Scientist: The target is an antibiotic biosynthesis monooxygenase family protein from Roseivirga: MSKEHIKEIVIYRIKPQRSKDFMEKGLPELRQIAKGFTGMVSHTTHQCVGQPELFIDVVEWESLHYAEEAAKQMDAKMKAGEAPNMIDTYEKTEFFNHFKIIH

The starting binder is a nanobody: QVQLVESGGGSVQAGGSLRLSCAASGSISSFNAMAWFRQAPGKGREGVAVIRNGKTYYDAVKGRFTISQDNAKNTLYLQMNSLKPEDTAMYYCAAIDYNINGDVSVGGFLYNYWGQGTQVTVSS

Computed backbone of the complex, before any changes:
Amino acid sequence: MSKEHIKEIVIYRIKPQRSKDFMEKGLPELRQIAKGFTGMVSHTTHQCVGQPELFIDVVEWESLHYAEEAAKQMDAKMKAGEAPNMIDTYEKTEFFNHFKIIH
Amino acid sequence: QVQLVESGGGSVQAGGSLRLSCAASGSISSFNAMAWFRQAPGKGREGVAVIRNGKTYYDAVKGRFTISQDNAKNTLYLQMNSLKPEDTAMYYCAAIDYNINGDVSVGGFLYNYWGQGTQVTVSS
């Protein structure tokens, strides 16, 4: 059983000129789904200061197991159409990984 | 910017075979993972096969399709045998170029490079 909290970093791009639609419609869908995941400690979303379509989500999980299960559940919910505005505005993931907290 | 271009799609009768190719503009040996996805009309995009560090992973098509790569030609392949009408879809090549640990078969959102797709149509 892992007892170490994990930081999940997702850097992603929204389609050109769609960041307002994402923030108003897509992001609420994403965050509402994420609230339902077991083991989430915190979830912050940030927009890049000079690149309005570039975003970073920082998620803290109680363990790597919860983070990995949430990724599977998120994928399934996206496929089931539960976040249509998020899907419509999302361009691509630039980076995704999990990190141990060491300070 | 890496570009991925699929080819080899077409129409084939059920029971037939096709080989899809995906040409990359850069070295495919530097990708963390490569994969084939497909999307049938009116359906969501689904994973078909993944290759990562020489290991292969398959979804519902195991035993009929084979993913492989040729690093010298910078080309990913999907050999499709015993084709069925339900295999009719647009097939996409995809890749991850960043370092990620863990399961890369769980979602297309992890893949940050995509081709335009090649159509496969299987008639009865």
């Amino acid at each position: 059983m892992s007892k170490e909290h994990i930081k999940e970093i997702v850097i992603y791009r929204i389609k050109p000129q769609r960041s307002k639609d994402f923030m108003e419609k897509g992001l609420p869908e994403l965050r509402q789904i994420a609230k339902g995941f077991t083991g989430m400690v915190s979830h912050t979303t940030h927009q890049c200061v000079g690149q309005p379509e570039l975003f970073i989500d920082v998620v803290e999980w109680e363990s790597l197991h919860y983070a990995e299960e949430a990724a599977k559940q998120m994928d399934a919910k996206m496929k089931a159409g539960e976040a249509p505005n998020m899907i419509d505005t999302y361009e691509k993931t630039e980076f995704f990984n999990h990190f141990k907290i060491i300070h | 910017q890496v570009q991925l271009v699929e080819s080899g799609g077409g129409s084939v009768q059920a029971g037939g075979s096709l080989r899809l190719s995906c040409a990359a503009s850069g070295s495919i040996s530097s990708f963390n993972a490569m994969a084939w996805f497909r999307q049938a009309p009116g359906k969501g995009r689904e994973g078909v096969a993944v290759i990562r560090n020489g290991k292969t992973y398959y979804d519902a098509v195991k035993g009929r399709f084979t993913i492989s790569q040729d690093n010298a030609k910078n080309t990913l392949y999907l050999q499709m045998n015993s084709l069925k009408p339900e295999d009719t879809a647009m097939y996409y090549c995809a890749a991850i170029d960043y370092n990620i640990n863990g399961d890369v078969s769980v979602g297309g959102f992890l893949y940050n490079y995509w081709g335009q797709g090649t159509q496969v149509t299987v008639s009865s």

Which site are we considering?

Colleague: A patch where target helix residues, including Ala71, Lys72, Met74, Asp75, Met78 and Lys79, adjoin strand residues Lys92 to Asn97. All structures and binding effects here are computed, not observed. Numbering is sequential along each chain, without an antibody scheme. Each design alters the baseline, the best binder so far.

Scientist: Is Phe109→Tyr, in the binder's CDR3 loop, an upgrade or a downgrade?

Colleague: A predicted downgrade. It adds a hydroxyl to the ring, but neither this design nor the starting binder is placed reliably on the target, so contacts can't explain it.

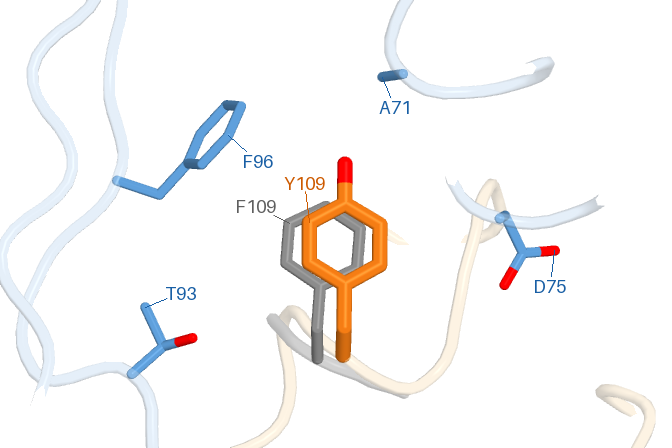
Phe109→Tyr, old side chain gray and new orange, with target Ala71, Asp75, Thr93 and Phe96 in blue. The close-ups each come from a single predicted structure, whose polar contacts are dashed; the text goes by what most predictions agree on, which may be fewer bonds.

Scientist: If I introduce Val106→Phe + Leu110→Pro, also in CDR3, does binding go down?

Colleague: Yes, predicted binding drops. Phenylalanine adds bulk and proline constrains the backbone, but the placement stays uncertain and their effects can't be separated.

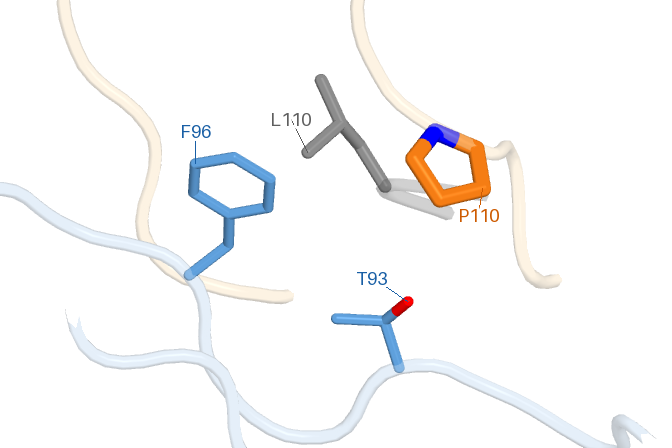
Leu110→Pro, with target Thr93 and Phe96.

Scientist: Does Ile100→Val, earlier in that loop, disrupt association?

Colleague: Yes, modelled association weakens. The side chain loses one carbon, though there is no dependable pose to show why that matters.

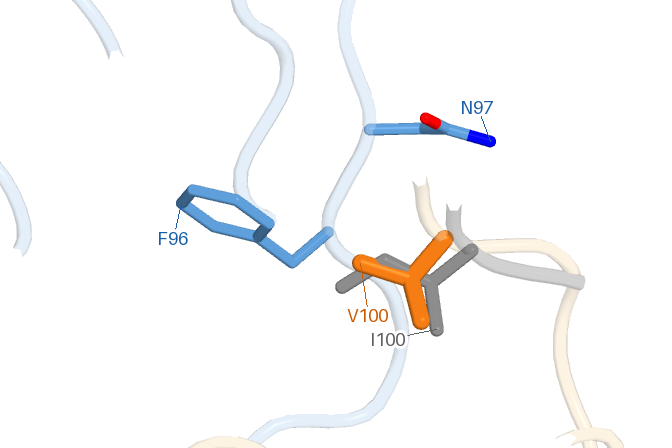
Ile100→Val, with target Phe96 and Asn97.

Scientist: True or false: Gly107→Asn in CDR3 would boost affinity.

Colleague: False; predicted affinity stays about level. A small polar amide leaves the docking unresolved, and the swap isn't kept.

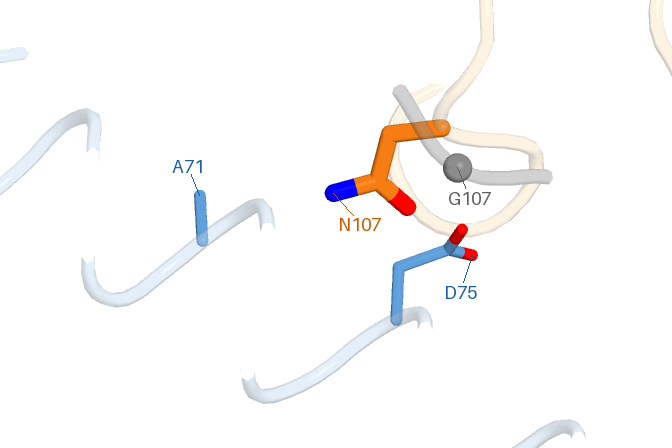
Gly107→Asn, with target Ala71 and Asp75.

Scientist: Evaluate Gly107→Arg + Leu110→Pro: better binder, worse, or equivalent?

Colleague: Worse, by prediction, with no clear binding mode. Both designs containing this proline lose ground, which casts suspicion on it, but neither tests it alone.

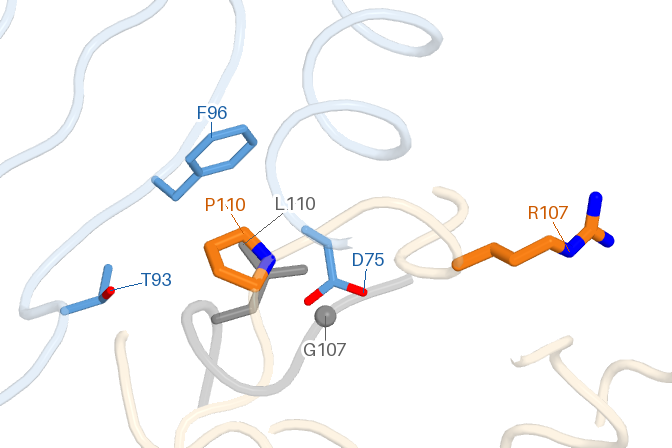
Gly107→Arg + Leu110→Pro, with target Asp75, Thr93 and Phe96.

Scientist: Should I worry about binding with Asn112→Trp, late in CDR3?

Colleague: Yes, it is predicted to worsen. A small amide becomes a large aromatic group, but there are no trustworthy contacts to compare.

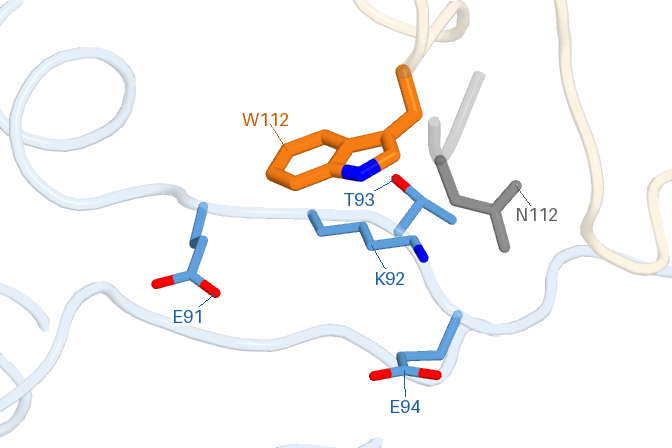
Asn112→Trp, with target Glu91, Lys92, Thr93 and Glu94.

Scientist: Is Leu110→Met an upgrade or a downgrade?

Colleague: A computed downgrade. Methionine remains hydrophobic while trading branching for flexibility. The structural cause is unclear.

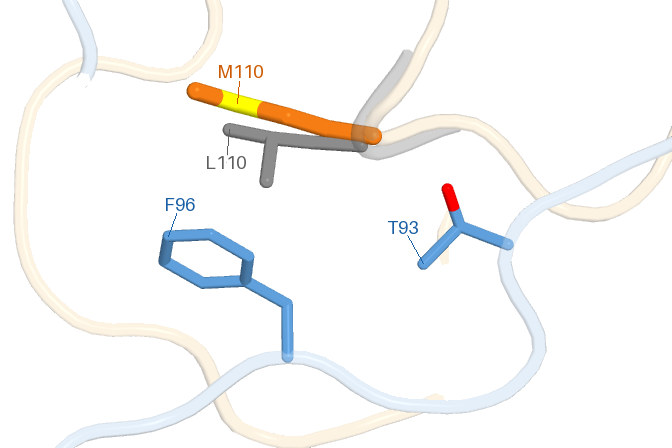
Leu110→Met, with target Thr93 and Phe96.

Scientist: If I put Asn101→Arg into CDR3, does binding go down?

Colleague: Yes, it is expected to drop. Arginine adds length and positive charge, and the binder still has no settled position.

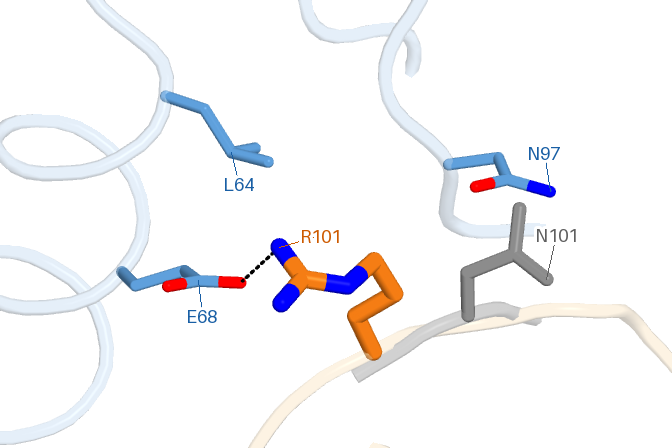
Asn101→Arg, with target Leu64, Glu68 and Asn97.

Scientist: Does Tyr98→Val, early in CDR3, disrupt association?

Colleague: Yes, in the prediction. Losing the ring might remove packing surface, but these poses are too uncertain to confirm that.

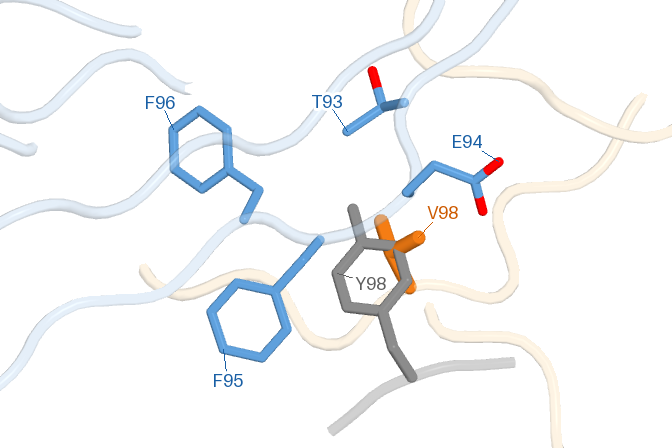
Tyr98→Val, with target Thr93, Glu94, Phe95 and Phe96.

Scientist: True or false: Asn99→Arg, next door, would boost affinity.

Colleague: False; computed affinity goes down. A short neutral side chain becomes long and charged, with no reliable geometry to explain the loss.

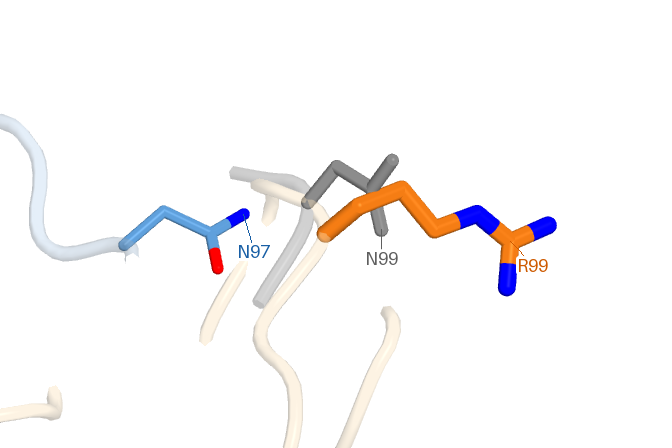
Asn99→Arg, with target Asn97.

Scientist: Evaluate Gly108→Lys in CDR3: better, worse, or equivalent?

Colleague: Worse, as modelled. It exchanges glycine's backbone freedom for a positive side chain, whose partners can't be assigned.

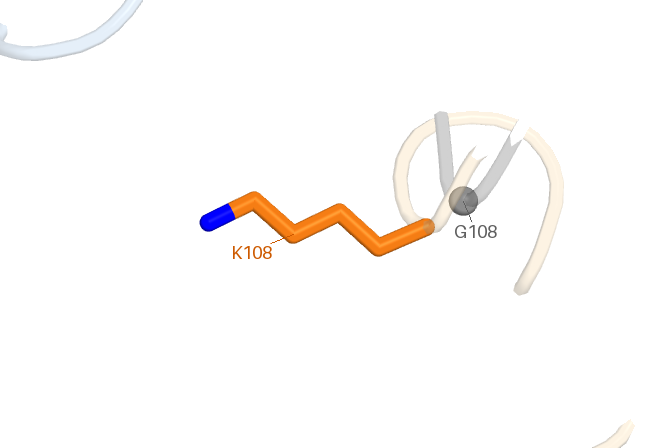
Gly108→Lys, with no target residue near enough to draw.

Scientist: Should I worry about binding with Asn101→Tyr?

Colleague: Yes, it is predicted to weaken. Like arginine, tyrosine is larger than asparagine, so size may matter here, though the docking remains ambiguous.

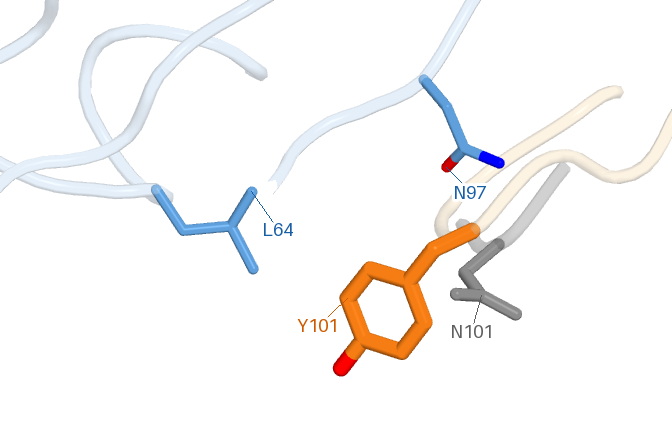
Asn101→Tyr, with target Leu64 and Asn97.

Scientist: Is Gly107→Ile an upgrade or a downgrade?

Colleague: A large predicted upgrade, and the new baseline. The binder now adopts a well-defined pose, with its Ile107 against target Ala71, Lys72 and Asp75. Even charged residues offer carbon atoms to pack against, and a branched hydrophobic side chain plausibly fits that helical surface. Asparagine brings no such gain, so merely replacing glycine seems insufficient.

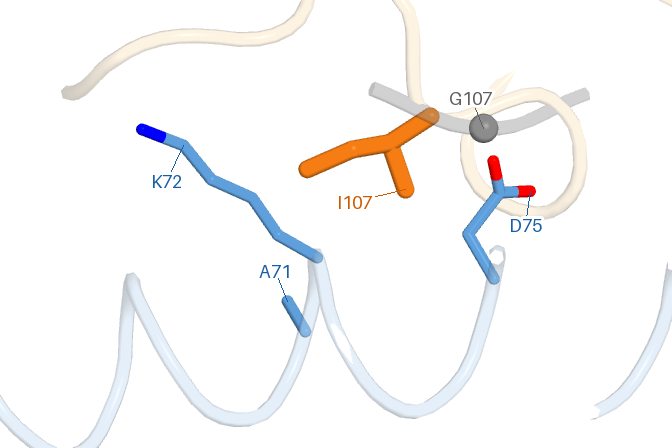
Gly107→Ile, with target Ala71, Lys72 and Asp75.

Scientist: If I introduce Ile100→Val + Ile107→Tyr, does binding go down?

Colleague: Yes, predicted binding drops sharply. Binder Ile100 rests on target Phe96, whereas valine only grazes Phe96 and Asn97. The tyrosine keeps target Lys72 and Asp75 but loses Ala71. Binder Phe109 also leaves target Ala71 and Met74, and binder Gly108 loses its backbone hydrogen bond to target Asp75. A new hydrogen bond from binder Asn101 to target His98 apparently can't compensate. Either swap could be responsible.

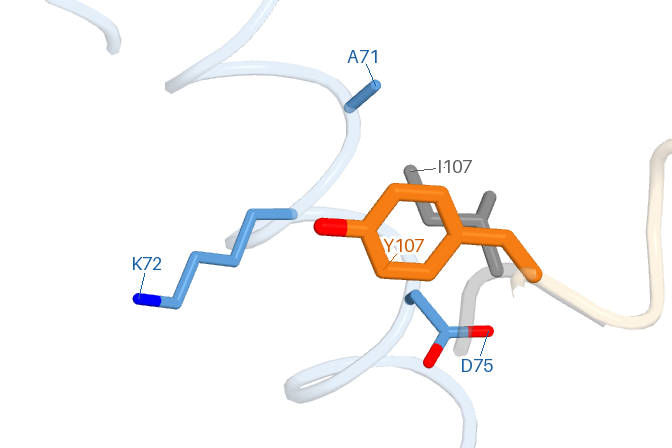
Ile107→Tyr, with target Ala71, Lys72 and Asp75.

Scientist: Does Tyr98→Lys + Val106→Asp disrupt association?

Colleague: Yes, modelled association suffers badly. Binder Tyr98 lies across target Thr93 through Phe96, while binder Val106 just brushes target Asp75 and Lys79. Neither replacement holds a lasting contact. Binder Asn101 also loses its backbone hydrogen bond to target Asn97, and binder Phe109 comes off target Phe96. Losing the broad ring is the likelier cause, although this pair doesn't isolate it.

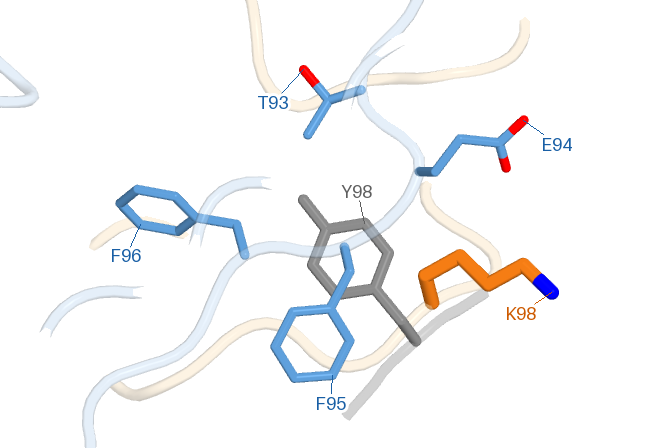
Tyr98→Lys, with target Thr93, Glu94, Phe95 and Phe96.

Scientist: True or false: Tyr57→Glu + Gly108→Leu would boost affinity.

Colleague: True, predicted affinity goes up, and both swaps join the baseline. Binder position 57, in CDR2, makes no consistent target contact before or after. Binder Leu108 keeps glycine's backbone hydrogen bond to target Asp75, while the backbone bond from binder Asn101 to target Asn97 disappears. Those contacts don't explain the gain. Leucine might steady the loop, but neither swap can take the credit alone.

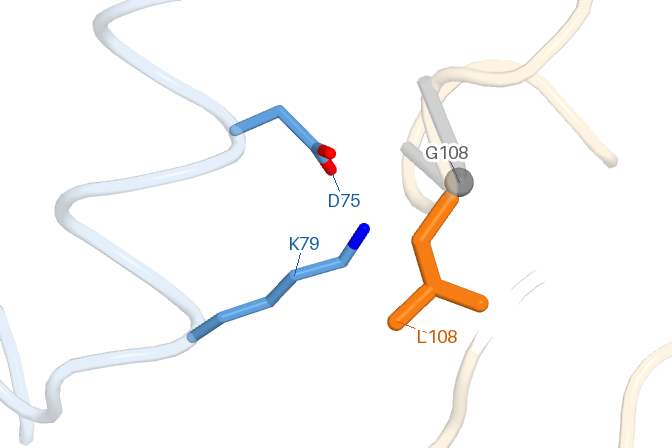
Gly108→Leu, with target Asp75 and Lys79.

Scientist: Evaluate Val106→Asp by itself: better, worse, or equivalent?

Colleague: A better binder in the prediction, so it becomes the baseline. Where valine makes only glancing contact, aspartate forms a salt bridge and a backbone hydrogen bond with target Lys79. These seem to outweigh the like charge of nearby target Asp75 and the lost contact between binder Ile107 and target Ala71. That further implicates Tyr98→Lys in the earlier pair, though the baselines differ.

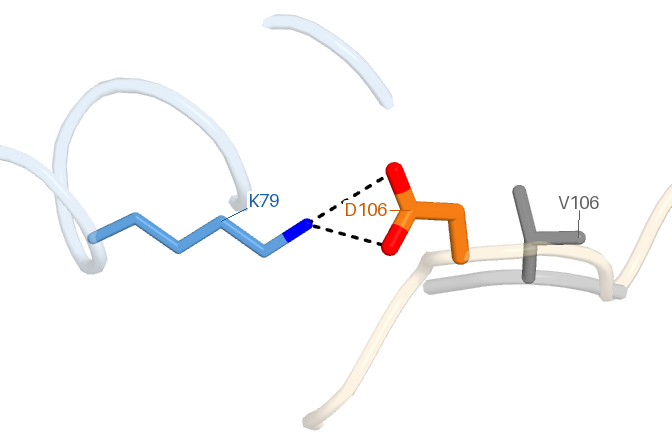
Val106→Asp, with target Lys79.

Scientist: Should I worry about binding with Asn112→Gln?

Colleague: No, predicted binding is about the same, and the baseline stays. The longer amide retains the hydrogen bond to target Thr93's backbone but gives up packing against target Lys92, suggesting that this packing contributes little.

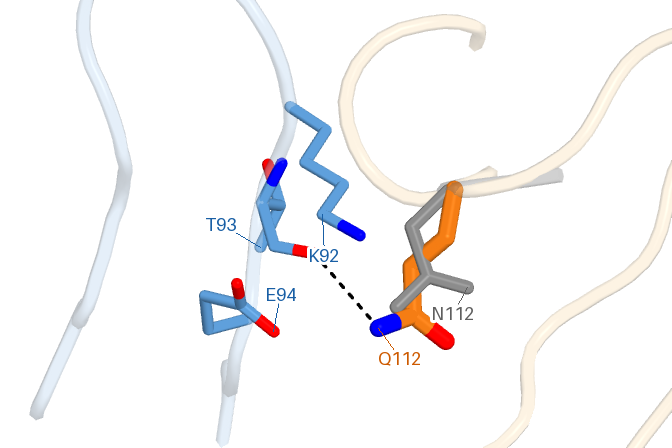
Asn112→Gln, with target Lys92, Thr93 and Glu94.

Scientist: Is Asn99→Arg + Ile107→Tyr an upgrade or a downgrade?

Colleague: A large predicted downgrade. Arginine preserves the backbone hydrogen bond to target Asn97, and tyrosine still meets target Lys72 and Asp75, but binder Phe109 loses target Met74. Both designs with binder Tyr107 lose that contact, so the bulky ring may displace the loop. It is never tested alone, however, and each partner swap is unfavorable in the starting binder.

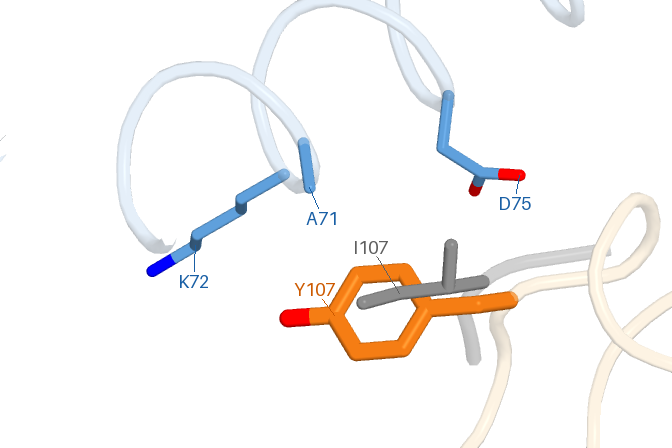
Ile107→Tyr, with target Ala71, Lys72 and Asp75.

Scientist: Which design is best overall?

Colleague: The one carrying Tyr57→Glu + Val106→Asp + Gly107→Ile + Gly108→Leu. It has a confidently modelled interface and is predicted to bind far better than the start. Its sequence is: QVQLVESGGGSVQAGGSLRLSCAASGSISSFNAMAWFRQAPGKGREGVAVIRNGKTEYDAVKGRFTISQDNAKNTLYLQMNSLKPEDTAMYYCAAIDYNINGDVSDILFLYNYWGQGTQVTVSS

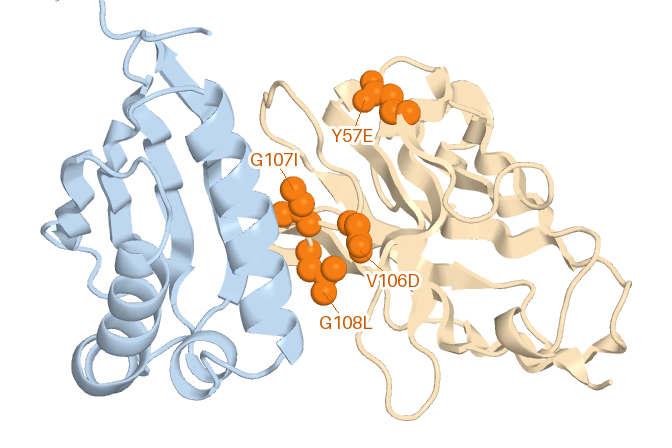
The final complex, target pale blue and binder pale orange, with side chains that differ from the start as orange spheres.

Scientist: So what does this target want from a binder?

Colleague: The predictions favor a CDR3 that spans helix and strand. On the helix side, they favor branched, hydrophobic Ile107 in the binder, the clearest single gain, and acidic Asp106 to pair with target Lys79. In the final model, binder Leu108 also leans on that lysine while its backbone bonds to target Asp75. The binder's aromatic Phe109 links both surfaces, touching target Ala71, Met74, Asp75, Met78 and Phe96.

Along the strand, they favor the binder's broad Tyr98 ring, with its hydrophobic Ile100 and Leu110 gathered around target Phe96. Small amides suit the hydrogen-bonding positions: binder Asn99 and Asn101 both bond to target Asn97 in the final model, and binder Asn112 bonds to target Thr93, a job glutamine does about equally well.

Within the binder, the predictions argue against removing the ring at 98, shortening 100, bulky replacements at 99, 101 or 112, lysine at 108, tyrosine at 109 and methionine at 110. On the weaker evidence of paired swaps, they also disfavor tyrosine at 107 and proline at 110.